The target is a phage ABA sandwich domain-containing protein from Paenibacillus, possibly a single domain of it. The binder is an antibody Fv, numbered sequentially along each chain.

Target sequence: MVKDMTDQQLNRWLAEYMGYTISEYKNKWGWLMCPNGDNVHESLFPLDELWGFVPDYCTDPAASLEVQAAAVAENYEEYVYNLNGVIYKEYECMTFKVISAMLTATPRQRAEAAYMTLSIRE

Starting design: VH: EVKLVESGGGLVKLGGSLKLSCAASGFTIGLNIMSWVRQTPEKRLELVAAILLNGDTTYYPDTVKGLFTISRDNAKNTLYLQMSRLKSEDTALYYCTRLIIDVLVRRTDLYWGQGTSVTVSS VL: DIVLTQSTSSLSASLGDRVTITCRASQDILNVLSWYQQRPDGTVKLLIYYASRLASGVPSRFSGSGSGTDYSLTITNLEQEDIATYFCQQNLFALQPTFGGGTKLEIK

This is the structural model for those sequences.
């Protein structure tokens, strides 16, 4: 269940969906690569540390809005349904108060709802 | 304001032990890759320990592996270097350093403290 | 281990001069090279990163160049405050940085 995922697990899954990849230089060392093919960083790191450099969708407001945009573009009805459930634990009727809570959702809440929306295709 | 303040240096006998401290302010030590770099009397600089983001992963060059231990206390925002079985070659100025990674401008470089002096005498 | 060699350990120059300090790597380091200034009191300040990019707050009379194995730091219009030791650092493998031996700059 997404609520049991760590920030690191959720950030990695969303980053992979957004197109982040690893480019291995030598055995055990590599770069994290942006979706556009540019290096995220210039230095090489051990492969098992690279996913720590992905955007922090769970705490950074700007990053969380990027994955919200991706989820909305894929299925806006599903995203809104999932975000409602993340904020309130169970679906709440769409009042102006509920809508206001969605507009001020935390980064973690946006990331969870985006995961629930985007992972459905799998 | 970012600051790194080292302490705990001094005179120590051959074979002795010493624990260095580095108090950090202006940033969270547990969210950063931290290291110790020493400068010998001959002015050579060398890394002697590093601790990665997750804190479970540490790195030591062969010259001090099994002799030095890097650690941190996140509650005190403090980095440590435990040194054991000290040799004359360990006489140096020890700097606490923070690896600066700025993904927007793609830089990777070190922020340095002011250093603490260790002298190993017979 | 990647060895960085600064062939000049000490350099003497006059105010207003142009000086160039070199750093040679034992292998290609893909421009992942920084230049630092160490003042006589031991404080260390970043000047140049990624071989040629000027750090924030550093005067434009400092510049870096090079690629592959050959890198240099150039200081123009030398000022009294530039008395320091300058060293290069490669950070291609983040956990295995190595440093040049340093070049001590003296005025006169």
């Amino acid at each position: 269940m997404v609520k049991d995922m760590t920030d690191q697990q959720l950030n990695r899954w969303l980053a992979e969906y957004m197109g982040y990849t690893i480019s291995e230089y030598k055995n055990k060392w590599g770069w994290l690569m942006c979706p556009n093919g540019d290096n995220v960083h210039e230095s090489l790191f051990p492969l098992d540390e690279l996913w720590g450099f992905v955007p922090d969708y769970c705490t950074d407001p700007a990053a969380s809005l990027e994955v919200q945009a991706a989820a909305v573009a894929e299925n806006y009805e599903e995203y809104v349904y999932n975000l409602n459930g993340v904020i309130y634990k169970e679906y709440e009727c769409m009042t102006f108060k509920v809508i206001s809570a969605m507009l001020t959702a935390t980064p973690r809440q946006r990331a969870e709802a985006a995961y629930m929306t985007l992972s459905i295709r799998e | 304001e970012v600051k790194l303040v080292e302490s705990g240096g001094g005179l120590v006998k051959l074979g002795g032990s010493l624990k260095l401290s580095c108090a950090a302010s202006g940033f969270t030590i547990g969210l950063n890759i931290m290291s110790w770099v020493r400068q010998t009397p001959e002015k050579r600089l060398e890394l002697v320990a590093a601790i990665l983001l997750n804190g479970d992963t540490t790195y030591y060059p062969d010259t001090v592996k099994g002799l030095f231990t890097i650690s941190r206390d996140n509650a005190k925002n403090t980095l440590y270097l435990q040194m054991s079985r000290l040799k004359s070659e360990d006489t140096a100025l020890y700097y606490c350093t923070r690896l600066i990674i700025d993904v927007l401008v793609r830089r990777t470089d070190l922020y340095w403290g002011q250093g603490t002096s260790v002298t190993v005498s017979s | 281990d990647i060895v960085l060699t600064q062939s000049t350990s000490s350099l003497s120059a006059s105010l207003g001069d142009r000086v160039t300090i070199t750093c040679r790597a034992s292998q290609d380091i893909l421009n992942v090279l920084s230049w630092y200034q160490q003042r006589p009191d031991g404080t260390v300040k970043l000047l140049i990163y990624y071989a040629s990019r000027l750090a924030s707050g550093v005067p434009s009379r400092f510049s870096g160049s090079g690629s592959g194995t050959d890198y240099s730091l150039t200081i123009t219009n030398l000022e009294q405050e530039d008395i320091a030791t300058y060293f290069c650092q490669q950070n291609l493998f983040a956990l295995q940085p190595t440093f040049g031996g340093g070049t001590k700059l003296e005025i006169k």

The target's site centres on a loop from Asp38 to Pro46, flanked by strand residues Tyr25, Trp29 and Trp31 and helix residues Asp48, Glu49 and Phe53. Every structure and binding effect here is predicted by computation, not measured.

What do heavy-chain Ile101Met and light-chain Leu30Ile, Val32Asn and Leu92Tyr do together? The original residues touch target Phe45 and Phe53, Trp31, Glu42, and Leu44, respectively.

Result: The variant ranks lower than the start. It has no reliable pose, so contacts cannot explain why.

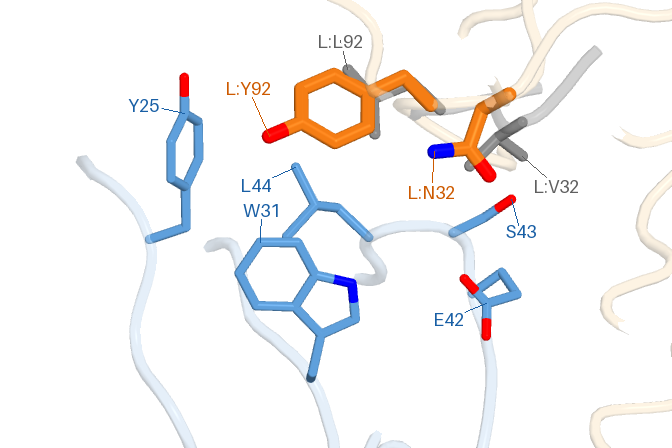
Light-chain Leu92Tyr and Val32Asn near target Trp31, Glu42 and Leu44, with old side chains gray, new ones orange and target residues blue. These views use one predicted model apiece and draw its polar contacts as dashes; some don't hold up in repeat predictions, and the text doesn't count them.

How does light-chain Leu92Tyr fare with heavy-chain Leu53Asp? Leu92 lies against target Leu44, their backbones hydrogen-bonded, while Leu53 grazes target Gly52.

Result: The pair is predicted to weaken binding, and placement is uncertain. Aspartate might be repelled by target Glu49, but tyrosine could equally be responsible.

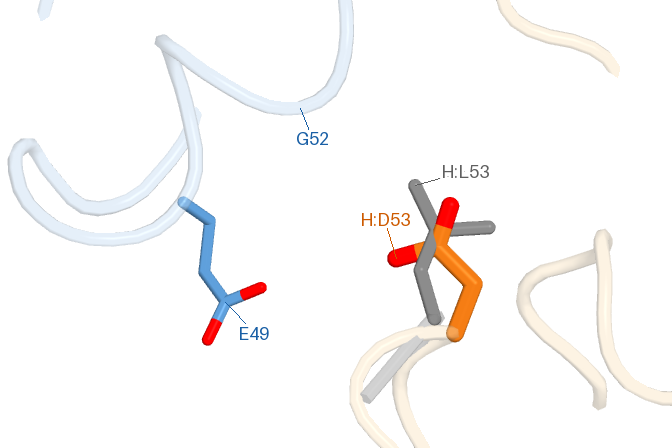
Heavy-chain Leu53Asp, overlaid on the earlier pose, near target Glu49 and Gly52.

What about heavy-chain Val103Ile with light-chain Phe93Ile? Val103 meets target Val40, and Phe93 touches target Tyr25, Trp29 and Leu44.

Result: This variant ranks lower, leaving the start as the running best. No dependable pose reveals the cause.

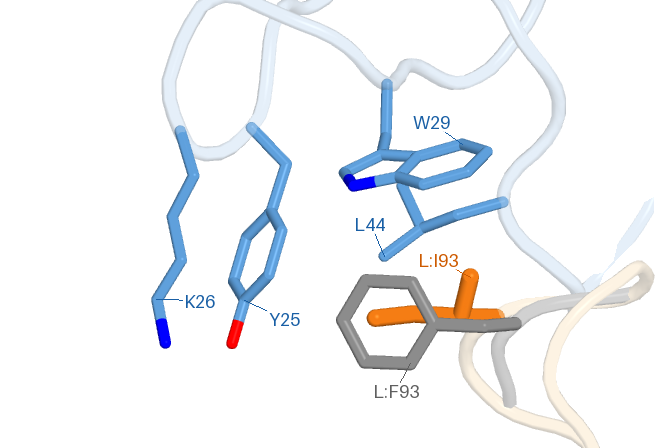
Light-chain Phe93Ile beside target Tyr25, Trp29 and Leu44.

What follows from heavy-chain Leu52Ser and light-chain Asn91Pro? Leu52 rests against target Glu49, and Asn91 makes a backbone hydrogen bond to target Ser43.

Result: The mutations are predicted to strengthen binding, and this becomes the running best. Ser52 hydrogen-bonds to Glu49, plausibly because a hydroxyl suits a carboxylate better than leucine does. Pro91 keeps the backbone bond and may stiffen its loop. Heavy-chain Thr108 gains bonds to target Glu42 and Ser43, while heavy-chain Arg106 loses its Glu42 salt bridge.

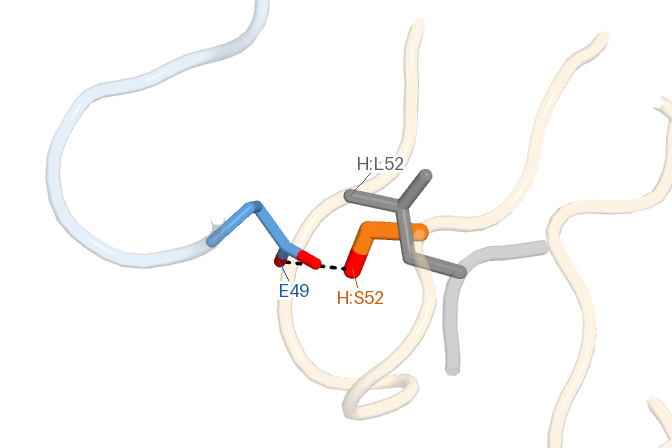
Heavy-chain Leu52Ser beside target Glu49.

What happens with heavy-chain Ser52Tyr and light-chain Leu92Asn? The old residues hydrogen-bond to target Glu49 and Leu44, respectively.

Result: The variant ranks far lower, with no trustworthy pose. Tyrosine may crowd Glu49, and asparagine offers Leu44 less nonpolar surface.

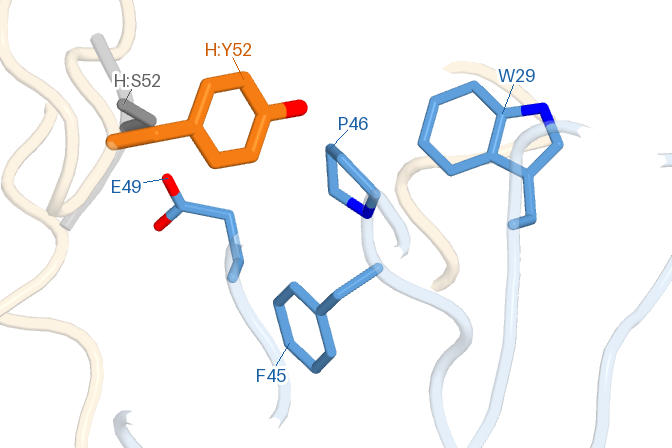
Heavy-chain Ser52Tyr near target Phe45, Pro46 and Glu49.

How does heavy-chain Ile33Val combine with light-chain Phe93Ile? Ile33 contacts target Phe45, and Phe93 contacts target Tyr25, Trp29 and Leu44.

Result: The pair is predicted to be helpful and is carried forward. Val33 still meets Phe45, Ile93 keeps Trp29, and heavy-chain Leu53 gains packing against target Phe45 and Glu49. Smaller side chains may let the loops settle. Phe93Ile also appeared in a lower-ranking variant, so its companions evidently matter.

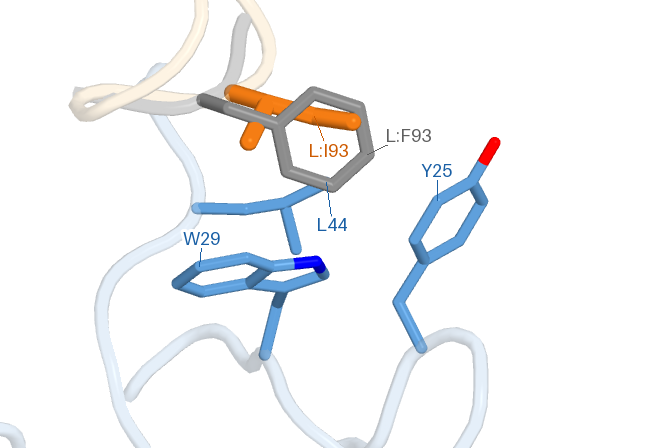
Light-chain Phe93Ile with target Tyr25, Trp29 and Leu44.

What comes of heavy-chain Leu53Ile, Asn54Ser and Val103Leu with light-chain Pro97Met? Leu53 and Asn54 bond to target Glu49, Leu53 also touching Phe45 and Phe53. Val103 meets target Val40 and His41, while Pro97 has no lasting contact.

Result: Ranking higher, this variant becomes the running best. Ile53 and Ser54 preserve the Glu49 bonds, Leu103 spans Val40 and Phe53, and Met97 makes no stable contact. Heavy-chain Arg106 forms a salt bridge with target Asp38 and bonds to Asn39's backbone. Leucine's reach and this charge pairing may both contribute.

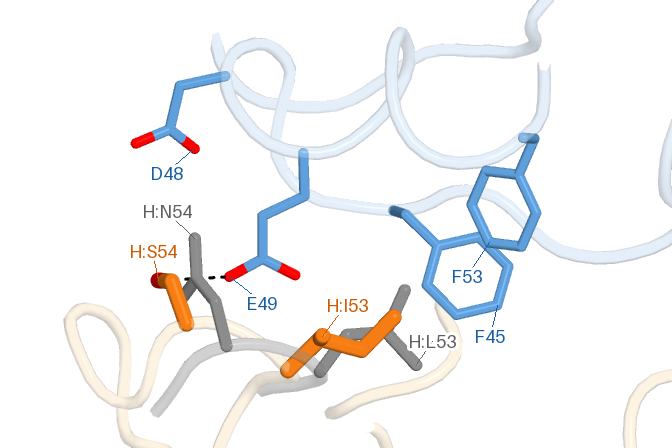
Heavy-chain Leu53Ile and Asn54Ser near target Phe45, Glu49 and Phe53.

What is the effect of heavy-chain Ile53Trp with light-chain Leu30Arg? Ile53's backbone bonds to target Glu49, and Leu30 leans on target Trp31.

Result: They are predicted to diminish binding. Trp53 contacts Glu49 and Phe53, and Arg30 retains Trp31. However, heavy-chain Ser54 loses its backbone bond to Glu49 and heavy-chain Arg106 its Asp38 salt bridge, suggesting that added bulk shifts the fit.

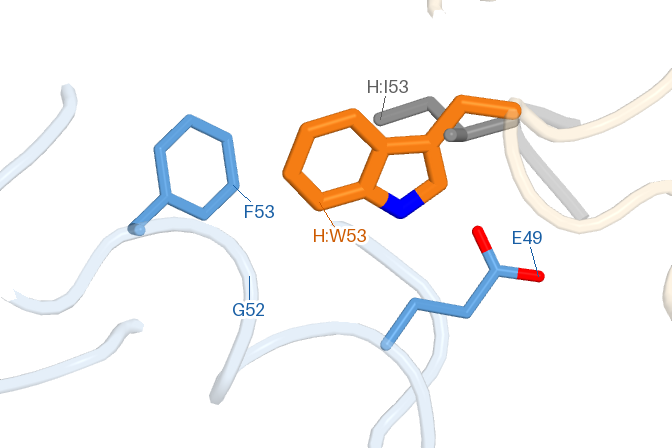
Heavy-chain Ile53Trp beside target Glu49, Gly52 and Phe53.

How do heavy-chain Val33Met, Ser52Ala and Gly55Leu fare with light-chain Leu95Ala? Val33 touches target Phe45, Ser52 bonds to target Glu49, Gly55 brushes it, and Leu95 covers target Trp29 and Pro46.

Result: The variant ranks much lower. Met33 reaches Pro46 as Ala95 loses it, and Leu55 only skims target Asp48. Ala52 and heavy-chain Ser54 make no side-chain hydrogen bonds to Glu49, a likely cost.

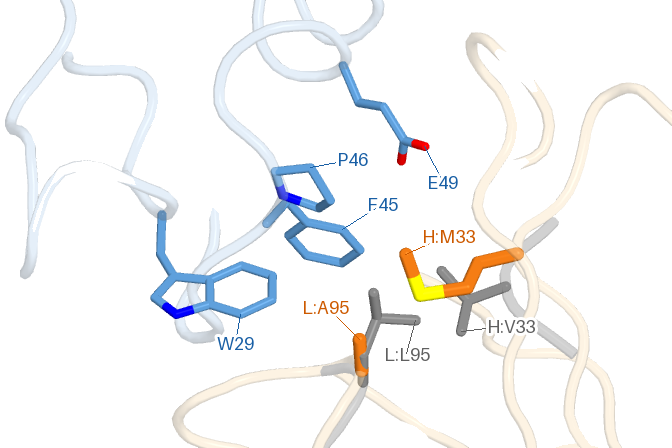
Heavy-chain Val33Met and light-chain Leu95Ala near target Trp29, Phe45 and Pro46.

What about heavy-chain Arg106Leu and light-chain Ala94Phe? Arg106 engages target Asp38, Asn39 and Val40. Ala94 touches target Phe45 and bonds to Leu44's backbone.

Result: The pair is predicted to be very harmful. Phe94 keeps alanine's contacts. Leu106 lies along target Asn39 to Glu42, but this packing probably cannot replace the salt bridge.

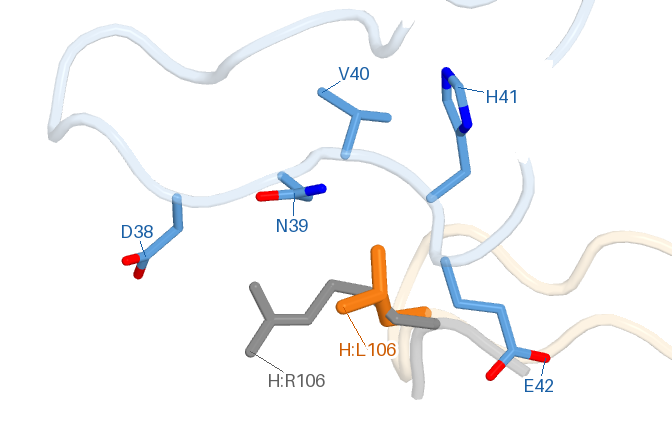
Heavy-chain Arg106Leu along target Asp38 to Glu42.

What do heavy-chain Ser54Tyr, Thr57Leu, Leu99Phe and Ile101Lys change? The old residues contact target Glu49, Pro46, Phe45, and both Phe45 and Phe53, respectively.

Result: Predicted binding weakens sharply. Leu57 and Phe99 keep their partners, but Tyr54 lacks the side-chain bond to Glu49 and Lys101 loses Phe45. A charge probably suits this aromatic patch poorly.

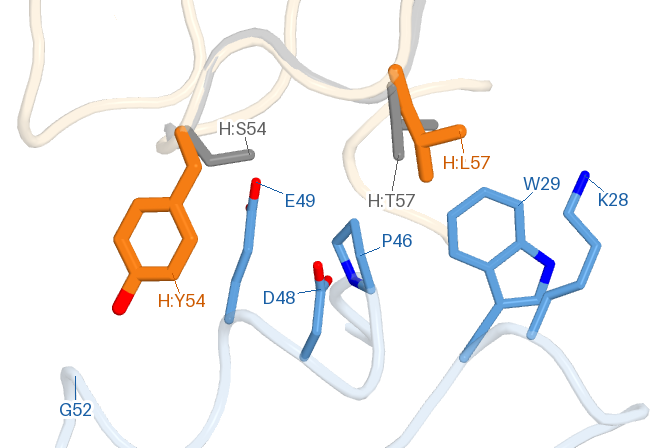
Heavy-chain Ser54Tyr and Thr57Leu near target Pro46, Asp48 and Glu49.

How does the design respond to heavy-chain Ser52Asn and Ile101Leu? Ser52 bonds to target Glu49, and Ile101 contacts target Phe45 and Phe53.

Result: It ranks far lower, although both new residues keep those interactions. Light-chain Tyr50 loses a backbone bond to target Glu42, and light-chain Ile93 loses target Leu44. Shape may matter, but contacts hardly explain so large a drop.

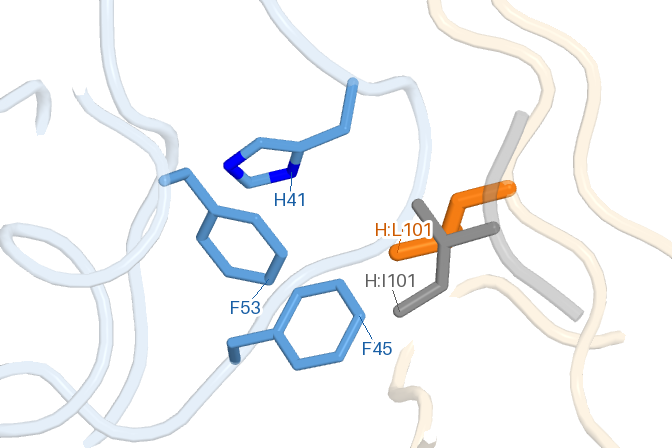
Heavy-chain Ile101Leu beside target His41, Phe45 and Phe53.

What happens with heavy-chain Ser52Arg and light-chain Leu92Ile? Ser52 bonds to target Glu49, while Leu92 touches target Trp31 and Leu44.

Result: The mutations are predicted to diminish binding greatly, and the pose is unresolved. Arginine may be too large despite its complementary charge, or isoleucine's branching may fit poorly.

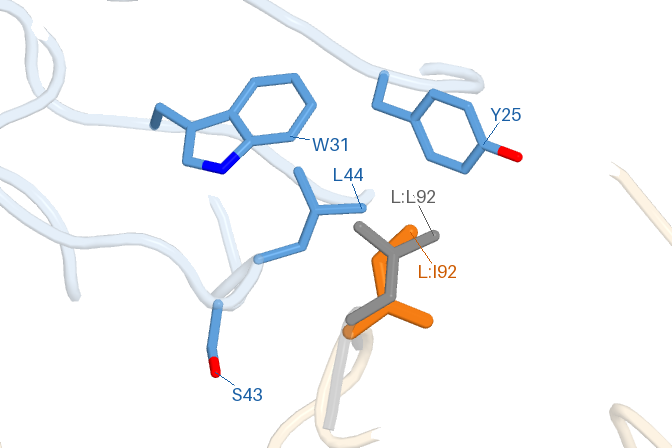
Light-chain Leu92Ile near target Trp31, Ser43 and Leu44.

How do heavy-chain Ile53Val and Arg106Tyr fare? Ile53's backbone bonds to target Glu49, and Arg106 pairs with target Asp38.

Result: This variant ranks lower. Val53 retains its bond, while Tyr106 lies along target Asn39 to Glu42. As with leucine there, the missing salt bridge is a plausible cause.

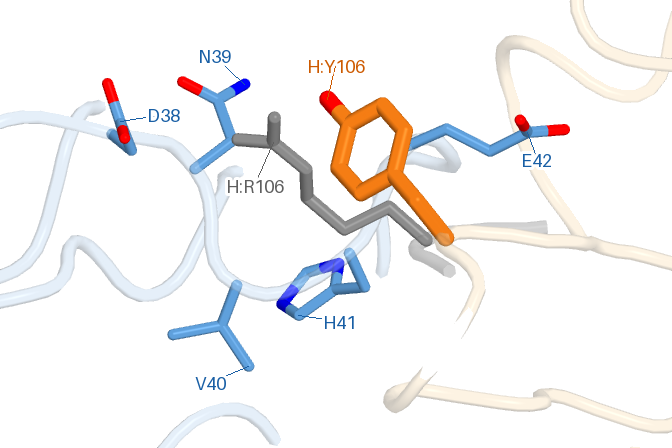
Heavy-chain Arg106Tyr along target Asp38 to Glu42.

What comes of heavy-chain Ile53Phe with light-chain Tyr50Gln, Leu92Asp and Leu95Met? The old residues contact target Glu49, Glu42, Trp31 and Leu44, and Trp29 and Pro46, respectively.

Result: The set is predicted to be strongly harmful. No convincing pose emerges, though a charge beside hydrophobic Trp31 and Leu44 is one suspect.

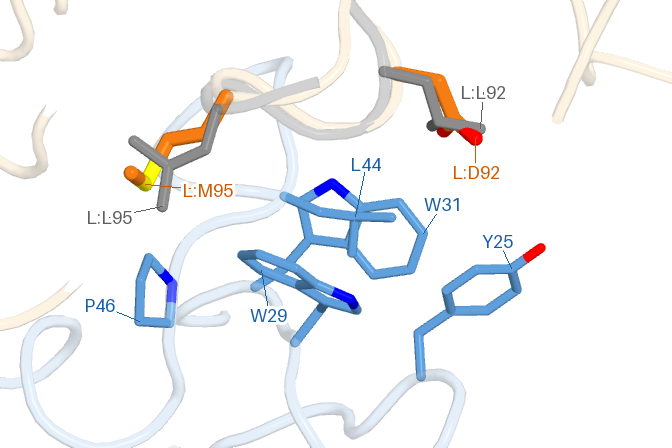
Light-chain Leu92Asp and Leu95Met near target Trp29, Trp31, Leu44 and Pro46.

The overall best carries heavy-chain Ile33Val, Leu52Ser, Leu53Ile, Asn54Ser and Val103Leu, with light-chain Asn91Pro, Phe93Ile and Pro97Met. It ranks far higher than the start, and its interface is confidently predicted.

Final design: VH: EVKLVESGGGLVKLGGSLKLSCAASGFTIGLNVMSWVRQTPEKRLELVAAISISGDTTYYPDTVKGLFTISRDNAKNTLYLQMSRLKSEDTALYYCTRLIIDLLVRRTDLYWGQGTSVTVSS VL: DIVLTQSTSSLSASLGDRVTITCRASQDILNVLSWYQQRPDGTVKLLIYYASRLASGVPSRFSGSGSGTDYSLTITNLEQEDIATYFCQQPLIALQMTFGGGTKLEIK

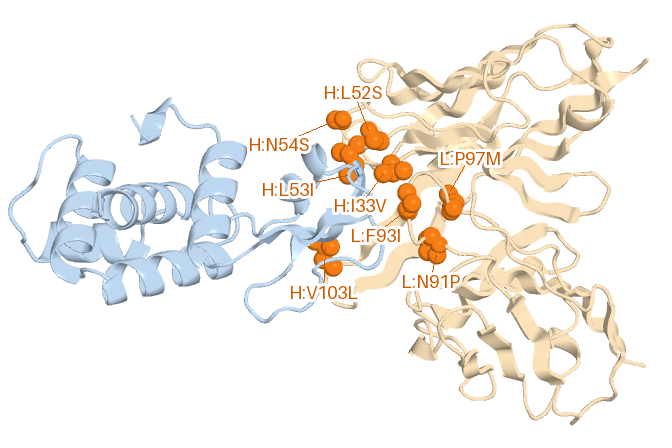
The final complex, with target pale blue, binder pale orange and mutated side chains as orange spheres.

No mutation was tested alone, so the lessons are inferences. The predictions favor small hydroxyl side chains at heavy-chain 52 and 54 for target Glu49, and arginine at heavy-chain 106 for target Asp38. They favor aliphatic residues at heavy-chain 33, 99, 101 and 103 over target Val40, Phe45 and Phe53.

Light-chain 91, 92 and 94 hold target Ser43 and Leu44 through backbone bonds, while aliphatic light-chain 30, 92, 93 and 95 cover target Trp29 and Trp31. Light-chain Tyr50 and heavy-chain Thr108 engage target Glu42.

The predictions argue against aromatics at heavy-chain 52 to 54, charges on the hydrophobic patches, and replacing heavy-chain Ile101 or light-chain Leu92, even with close relatives.